The target is a B30.2/SPRY domain-containing protein from Euteleosteomorpha.

Target sequence: MLMLHRTGNKQSRDERKEITAELNREFRAGQYKSSLLSVLQLEEIAEMKEKLPKMVARVELRRVQSYAVDVTLDPDTANVYLVLSDDGKQVHDTYVEKNLPYNSERFYYTAAVLGKESFSSGRFYFEVQVEGKSEWTLGVARESINRRQDITPSPADGFWTVGLGNGNKYKAGPDVALSLQSAPKKVGVFVDYEDGLVSFYDVDTAAHIYSFTGCSFTEKLYPYFSPGLEDDGLNSAPLIITPIN

Starting nanobody, numbered sequentially along the chain: ELQLVESGGGLVQAGGSLTVSCAASGRTSKIYIMGWSRQAPGKERELVAGITKYGRTDYADSVKGRFTISRDNAKNTLYLQMNSLKPEDTAMYYCAAGYGRPVGGDYGGRLDYWGQGTQVTVSG

The predicted pose of the binder on its target:
């Protein structure tokens, strides 16, 4: 007697249509109750496949948030076109150059600023609001970075960054194009110094944005912030360092 | 691909006036700084005037009060109005532009793109 049960289900088929056809056959065979339970189980599996990755992402985000540190912007490193808030938590670009004395720690051309606190071991995390901005770059940089030239941040030059640039293009460093499902409003930055890891998260959705892995850290690392050029007011919204609860 | 084309040069008597202009084409949307430099025979090229897209200007001491730089951002056009011209103002005048911002008043350091120049000759 030939087996009637054969593999023939295809992933491209509509699960509802497939289950409906099976239900009709089994109704005549008196197996109606068993087929209904199968439909409910398939719906439950689909729901779990949808929910579980989001739950895992939330747990991972909470884990890295437990390493939160208090970051304050260092005005001694800020490009002369940048304006920092009095509490050192916000930065935006302007079209007016401040008349400031020369400082070798200052970004000369790049519209960027560093955090005051540096890190040479362990794990740390901070969050930055990027909402309303059309250009920004943020992450971490090593102490010895070039402050005088207008260069694109890259790991080879001591920058580990994610950013938004011209044409709504997200990138990790200069070379890795990112395809994000939604525009982040707040970005989380996590560093594991010993593991050589820099990871980026969309705080609102808990989505992982990107990770630099296998990094060789031998110097102090500083939080790095570039609000991008204000672009005739189109990008004048600040980067905001936000508290983590 | 930014291109700069000067016009309006010519011969003028000492004490006279002349306007030179420069049309920018190609990748013009992000031009931050524009300027005029000049080179007289046997001399180094010198920055005459610079202007940012927001209208901040700087002038060489030799032309202050006599020359006025202006730009029309909508037309991507740069102008230099030259008044009270002197024989020493005789030079090839070059239009220049760049995408970077000046720091510490160094307008010349950010002018990366150059035109072919227009001759201004002041007689008498």
């Amino acid at each position: 007697m030939l087996m009637l049960h054969r593999t023939g289900n295809k992933q491209s088929r509509d699960e509802r249509k497939e289950i409906t056809a099976e239900l009709n056959r089994e109704f005549r065979a008196g197996q109606y109750k068993s087929s209904l339970l199968s439909v409910l189980q398939l719906e439950e599996i689909a729901e779990m496949k949808e929910k579980l990755p989001k739950m895992v992402a939330r747990v991972e985000l909470r884990r890295v948030q437990s390493y939160a540190v208090d970051v304050t912007l260092d005005p001694d490193t800020a490009n002369v076109y940048l304006v920092l808030s009095d509490d050192g938590k916000q930065v935006h670009d302007t079209y007016v150059e401040k008349n400031l004395p020369y400082n070798s720690e200052r970004f000369y051309y790049t519209a960027a600023v560093l955090g005051k606190e540096s890190f040479s071991s362990g794990r740390f995390y901070f969050e930055v609001q990027v909402e309303g901005k059309s250009e920004w770059t943020l992450g971490v940089a090593r102490e010895s970075i070039n402050r005088r030239q207008d260069i694109t941040p890259s790991p080879a030059d001591g920058f580990w960054t994610v950013g938004l640039g011209n044409g709504n293009k997200y990138k990790a460093g200069p070379d890795v194009a990112l395809s994000l499902q939604s525009a982040p409003k707040k970005v989380g930055v996590f560093v594991d110094y010993e593991d050589g890891l820099v990871s980026f998260y969309d705080v609102d959705t808990a989505a992982h944005i990107y990770s630099f892995t296998g990094c060789s850290f031998t110097e102090k690392l500083y939080p790095y912030f570039s609000p991008g050029l204000e672009d005739d007011g189109l990008n004048s919204a600040p980067l905001i360092i936000t508290p983590i609860n | 691909e930014l291109q700069l084309v000067e016009s309006g040069g010519g011969l003028v008597q000492a004490g006279g006036s002349l306007t030179v202009s420069c049309a920018a084409s190609g990748r013009t949307s992000k031009i931050y700084i524009m300027g005029w430099s000049r080179q007289a025979p046997g001399k180094e090229r010198e920055l005459v005037a610079g202007i940012t897209k927001y209208g901040r200007t700087d002038y060489a001491d030799s032309v202050k009060g006599r020359f006025t730089i202006s730009r029309d951002n909508a037309k991507n056009t740069l102008y230099l109005q030259m008044n009270s011209l002197k024989p020493e103002d005789t030079a090839m005048y070059y239009c220049a532009a760049g995408y970077g911002r000046p720091v510490g008043g160094d307008y010349g350091g950010r002018l990366d793109y150059w035109g072919q120049g227009t001759q201004v000759t002041v007689s008498g």

All structures and binding outcomes described here are computational predictions, not measurements.

## Mutant 1

Problem: The starting nanobody is the baseline, and a mutant replaces it only by doing better. What do R101G and V103S do together in CDR3?

Solution: The pair is predicted to be severely damaging. In the baseline, binder R101 forms a salt bridge with target D93, hydrogen-bonds to the backbone of target T94 and lies against target Y81 and L229. Binder V103 rests on target Y108 and Y109. Glycine and serine offer neither the charge nor much nonpolar surface, and the mutant has no reliable binding pose. Either mutation could be responsible.

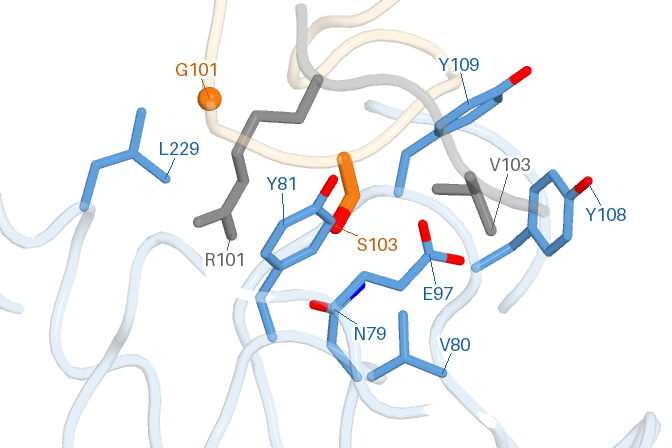
R101G and V103S are overlaid on the baseline pose near target Y81, Y108 and Y109, with old side chains gray, new ones orange and target residues blue. Throughout, dashed lines are the polar contacts of just the one model drawn; only those that persist from model to model count as bonds in the text.

## Mutant 2

Problem: What happens with R101G alone?

Solution: It too is predicted to be severely damaging. Glycine has no side chain to pair with target D93 or cover target Y81, and the nanobody can no longer be placed with confidence. Losing this arginine is enough for a large setback, although the effect of V103S remains unknown.

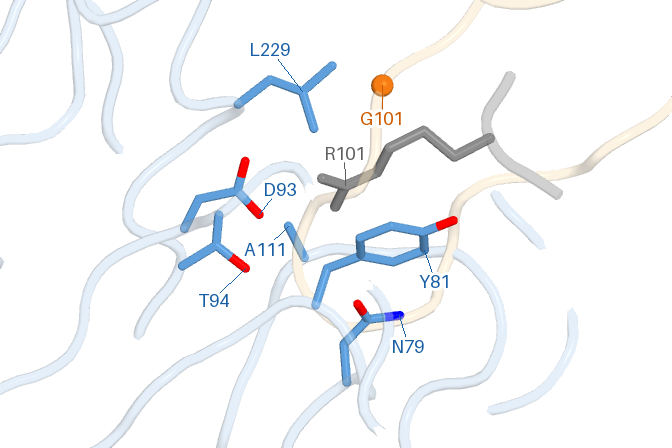
R101G is shown on the baseline pose beside target Y81, D93 and T94.

## Mutant 3

Problem: How does the nanobody fare with Y32K in CDR1 and P102W in CDR3?

Solution: This combination is predicted to be highly damaging. Binder Y32 only grazes target Y81 and Y95, while the backbone of binder P102 hydrogen-bonds to target Y81. Proline restricts backbone motion, so a bulky tryptophan might disturb the loop's shape, and lysine brings a charge near aromatic rings. With no dependable pose, neither explanation can be singled out.

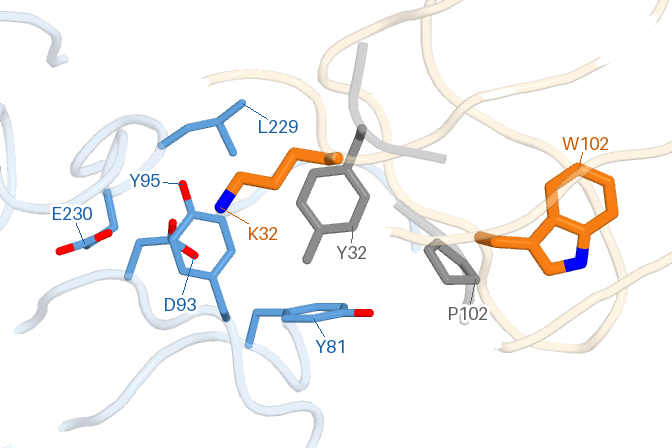
Y32K and P102W appear with target Y81, D93 and Y95.

## Mutant 4

Problem: What is the effect of R101W, which puts a large aromatic side chain in CDR3?

Solution: The mutation is predicted to be severely damaging, leaving the binding pose uncertain. Tryptophan could in principle pack against target Y81 and L229 as arginine does, but it cannot form the salt bridge with target D93. Bulk alone appears insufficient here.

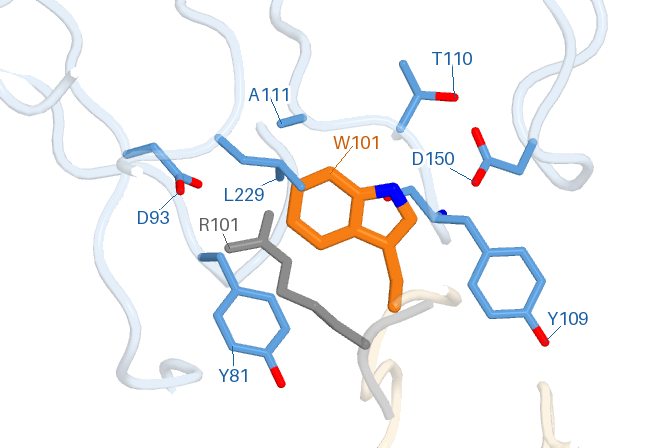
R101W is overlaid on the baseline pose among target Y81, D93 and L229.

## Mutant 5

Problem: What follows from combining K53R in CDR2 with V103F in CDR3?

Solution: Together they are predicted to be highly damaging, and no trustworthy pose emerges. Binder K53 forms a salt bridge with target D232, and arginine keeps that charge in a different shape. Phenylalanine needs more room than the valine that sits against target Y108 and Y109. Crowding is plausible, but the pair does not isolate it.

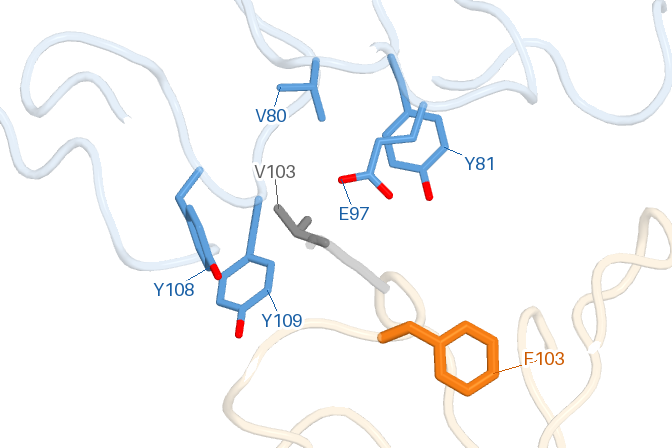
V103F is drawn on the baseline pose near target V80, Y108 and Y109.

## Mutant 6

Problem: How do R101K and R110F, both in CDR3, compare with the baseline?

Solution: They are predicted to be severely damaging. Binder R110 lies against target Y109 and pairs with target D150, a salt bridge that phenylalanine cannot make. At binder position 101, lysine stays positive but lacks arginine's flat, branched hydrogen-bonding group, which may suit target D93 and T94. The pose is unresolved, and the cost cannot be divided between the mutations.

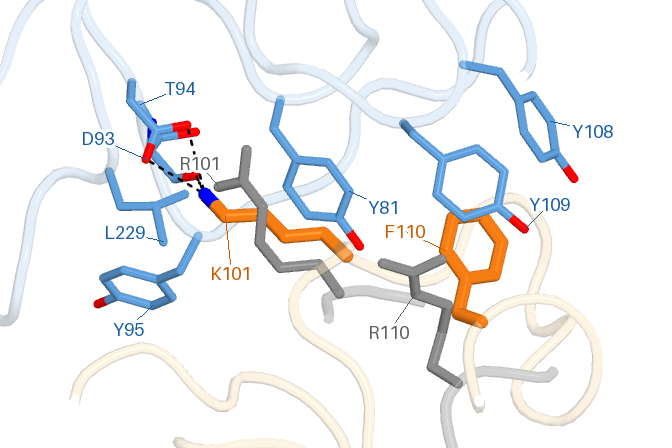
R101K and R110F are shown with target Y81, D93 and Y109.

## Mutant 7

Problem: What does Y54D, an aromatic-to-acidic mutation in CDR2, do?

Solution: It is predicted to be damaging. Binder Y54 packs against target Y95 and hydrogen-bonds to target E230 and D232, whereas aspartate makes only glancing contact with target Y95. Elsewhere, binder R56 gains a hydrogen bond to target Y81 and a salt bridge with target E97, but these do not compensate. Lost packing and a negative charge near an acidic patch are both plausible causes.

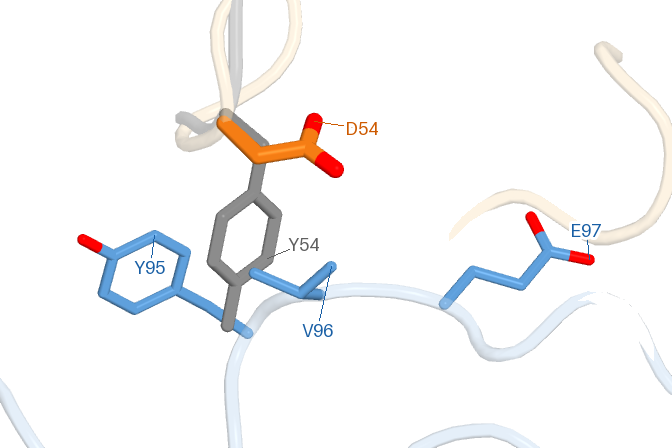
Y54D is shown near target Y95, V96 and E97, with the baseline overlaid on the mutant's pose.

## Mutant 8

Problem: How does V103F behave when binder K53 is left unchanged?

Solution: On its own it is predicted to be damaging, though less so than with K53R. The pose is again uncertain, suggesting that the space beside target Y108 and Y109 suits a compact valine better than a ring. The larger loss in mutant 5 implies that K53R adds a cost, at least alongside V103F.

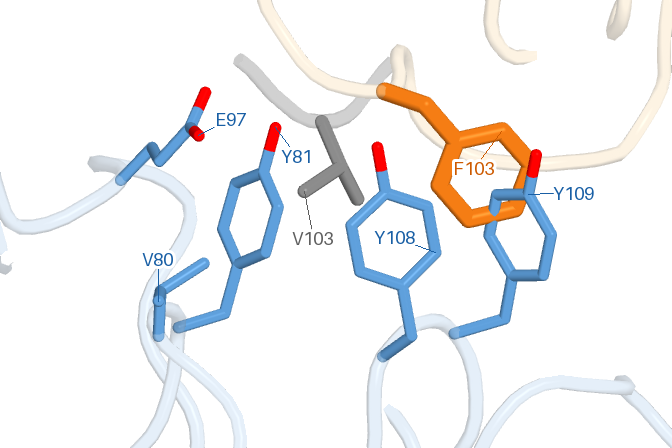
V103F is placed on the baseline pose beside target Y81, Y108 and Y109.

## Mutant 9

Problem: What comes of two aromatic substitutions, K53F in CDR2 and R101Y in CDR3?

Solution: The combination is predicted to be severely damaging. It removes the positive partners of target D232 and D93, and the model finds no convincing pose. Neutral rings seem poor substitutes opposite these carboxylates, although the contribution of each mutation is unknown.

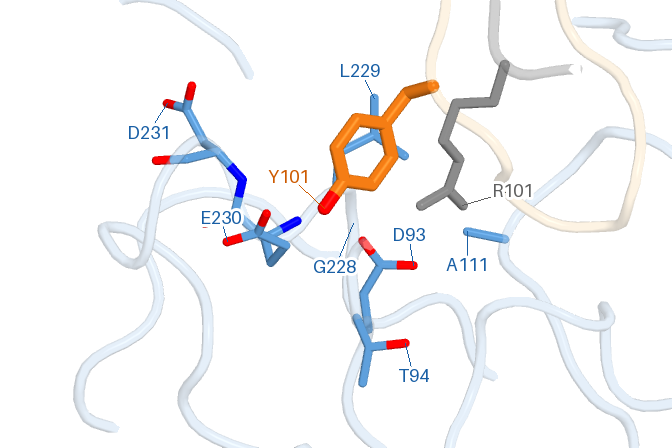
R101Y is overlaid on the baseline pose near target D93, T94 and L229.

## Mutant 10

Problem: What if CDR3 instead takes the nonaromatic mutations R101A and R110M?

Solution: These are also predicted to be highly damaging, with no reliable placement on the target. Alanine removes most of the side chain that reaches target Y81 and D93. Methionine might preserve some packing on target Y109, but has no charge for target D150. The result fits the earlier losses at binder position 101 and says little about R110M alone.

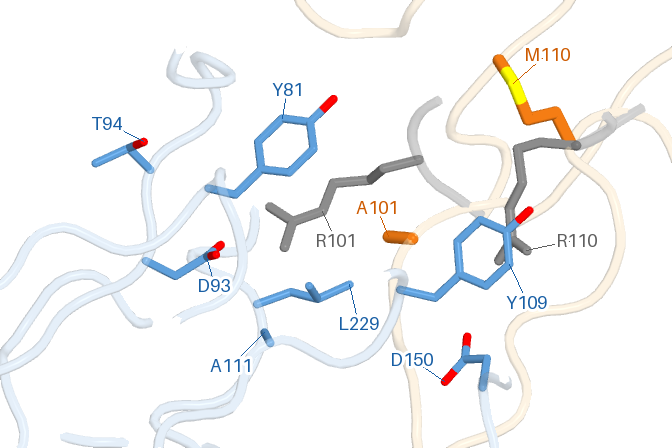
R101A and R110M are drawn on the baseline pose with target Y81, D93, Y109 and D150.

## Mutant 11

Problem: What is the effect of G109S in CDR3?

Solution: This mutation is predicted to be advantageous, and the mutant becomes the baseline. Binder G109 has no consistent contact with the target, whereas serine hydrogen-bonds to target Y109. Its small hydroxyl side chain probably adds a bond without crowding binder V103 and R110, which use the same tyrosine.

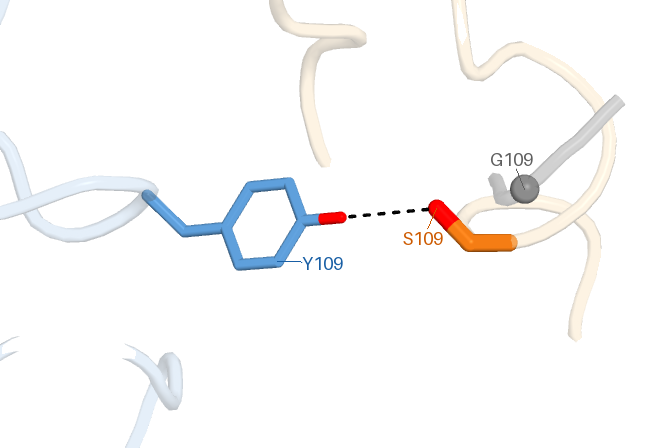
The binder mutation G109S is shown beside target Y109.

## Mutant 12

Problem: With G109S carried forward, how does another CDR3 glycine mutation, G104K, fare?

Solution: G104K is predicted to be damaging. Binder G104 hydrogen-bonds through its backbone to target E97, while lysine instead lies against that residue and bonds to target N99. Binder Y54 gains packing on target D232, but binder S109 loses its bond to target Y109. Accommodating the long side chain may shift the loop at a cost that outweighs the new contacts.

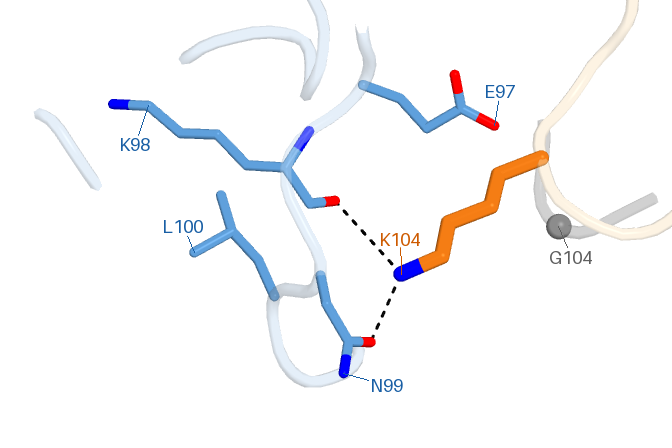
G104K appears with target E97, K98 and N99.

## Mutant 13

Problem: What happens when K30N in CDR1 is combined with D106G in CDR3?

Solution: The pair is predicted to be severely damaging. Binder K30 forms a salt bridge with target D231, and binder D106 hydrogen-bonds to target Y109. Asparagine lacks the positive charge, while glycine removes a side chain and may loosen CDR3. No dependable pose remains, and either loss could matter.

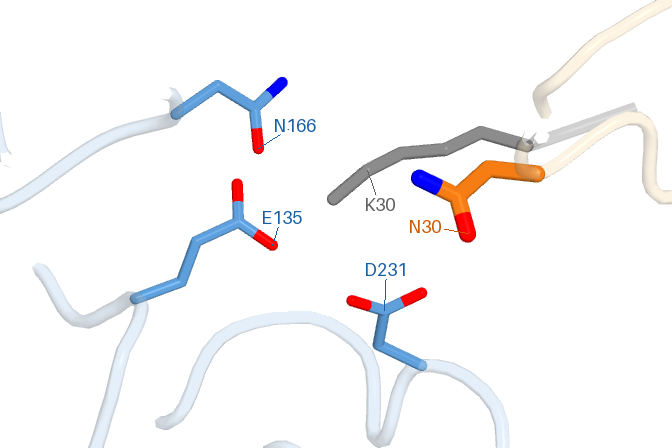
K30N is shown on the baseline pose near target E135, N166 and D231.

## Mutant 14

Problem: How does CDR3 respond to D106N and R110K?

Solution: Although chemically conservative, they are predicted to be highly damaging together. Both original binder residues contact target Y109, and R110 also pairs with target D150. Asparagine keeps roughly the size of aspartate and lysine keeps the charge of arginine, yet the pose becomes uncertain. Precise side-chain chemistry may matter at one or both positions.

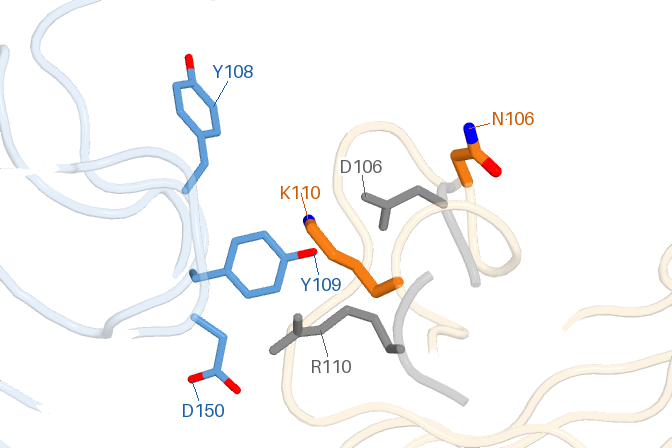
D106N and R110K are drawn with target Y108, Y109 and D150.

## Mutant 15

Problem: What does the single CDR3 mutation R110W do?

Solution: It is predicted to be severely damaging, and the complex cannot be modelled with confidence. Arginine both lies against target Y109 and offers a charge to target D150, whereas tryptophan is neutral and more rigid. This isolates binder position 110 as sensitive, though it does not distinguish lost charge from poor fit.

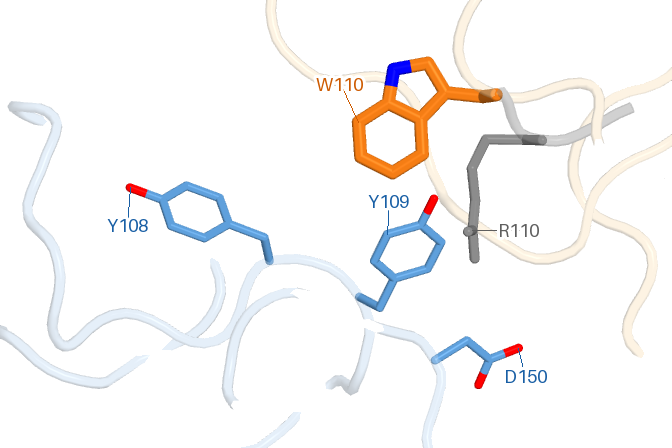
R110W is shown beside target Y108, Y109 and D150.

## Mutant 16

Problem: What results from replacing two binder tyrosines, with Y32F in CDR1 and Y54I in CDR2?

Solution: The pair is predicted to be advantageous, and both mutations join the baseline. Binder F32 packs against target Y95, which the old tyrosine only brushes. Binder I54 keeps its position's packing on target Y95 but gives up the hydrogen bonds to target E230 and D232. Binder K53 now leans on target Y95 as well.

Better nonpolar packing around that ring probably explains the gain, though neither mutation can be credited alone. The lost hydrogen bonds appear dispensable here, so Y54D more likely suffers from its charge or poor packing.

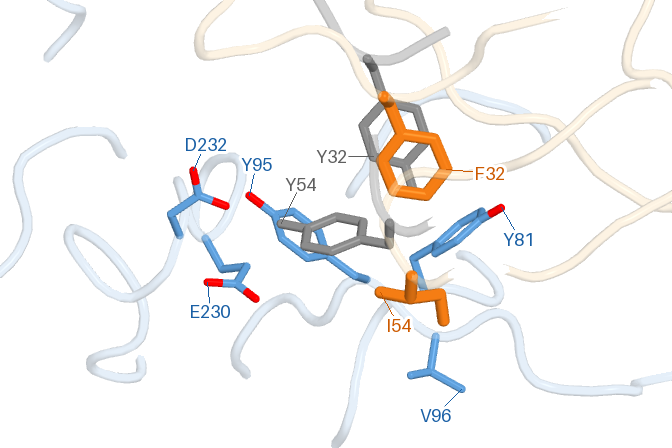
Y32F and Y54I appear with target Y81, Y95, V96, E230 and D232.

## Mutant 17

Problem: On this baseline, what do I33V in CDR1 and R56K in CDR2 do?

Solution: They are predicted to be advantageous, and both are kept. Neither isoleucine nor valine at binder position 33 touches the target consistently, and lysine at position 56 retains arginine's salt bridge with target E97. The contacts do not explain the improvement.

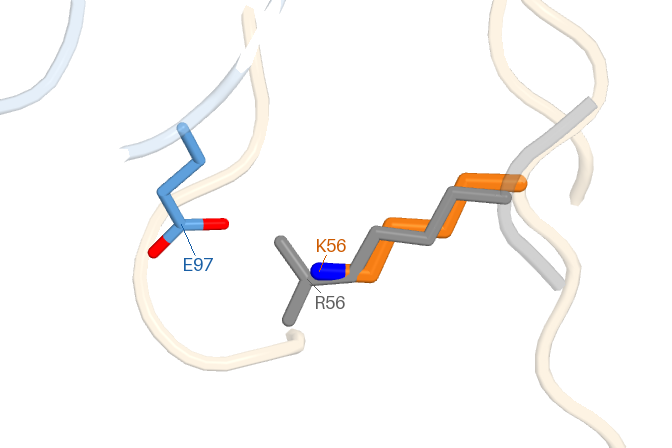
R56K is shown next to target E97.

## What the predictions favor

The best design is mutant 17, which carries Y32F, I33V, Y54I, R56K and G109S. Together these mutations are predicted to be strongly advantageous over the start, and the interface is modelled with confidence.

Final sequence: ELQLVESGGGLVQAGGSLTVSCAASGRTSKIFVMGWSRQAPGKERELVAGITKIGKTDYADSVKGRFTISRDNAKNTLYLQMNSLKPEDTAMYYCAAGYGRPVGGDYGSRLDYWGQGTQVTVSG

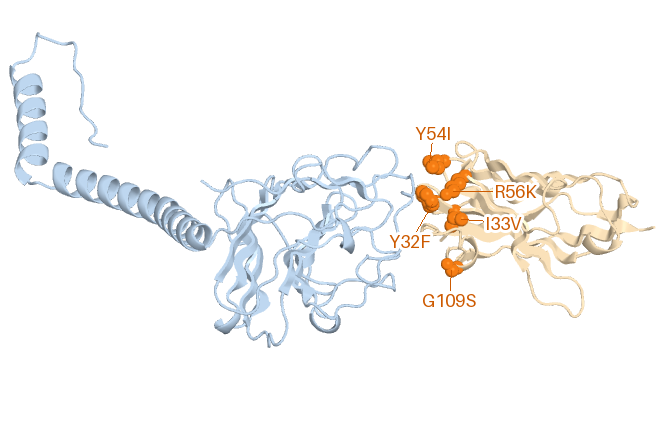
The whole final complex shows the target in pale blue and the binder in pale orange, with side chains that differ from the start as orange spheres.

The predictions favor a binder that meets this target's acidic residues with positive charges and fits closely around its tyrosines. In CDR3, that means arginine at 101, facing target D93, T94 and Y81, and arginine at 110, against target Y109. Every mutant replacing either does far worse, although the salt bridge from binder R110 to target D150 is not among the final contacts. The rest of the favored loop has a compact V103 against target V80, Y108 and Y109, backbone hydrogen bonds from P102 and G104 to target Y81 and E97, and small polar D106 and S109 bonding to target Y109. The evidence for keeping binder P102 and D106 comes only from paired mutations.

In CDR1 and CDR2, the models favor nonpolar F32 and I54 around target Y95, with lysines at 30, 53 and 56 opposite target D231, D232 and E97, respectively, though none of these preferences is isolated by a single mutation. They argue against removing those positive charges, placing an acid at binder position 54, exchanging either CDR3 arginine for an aromatic ring, or adding bulky side chains at binder positions 103 and 104.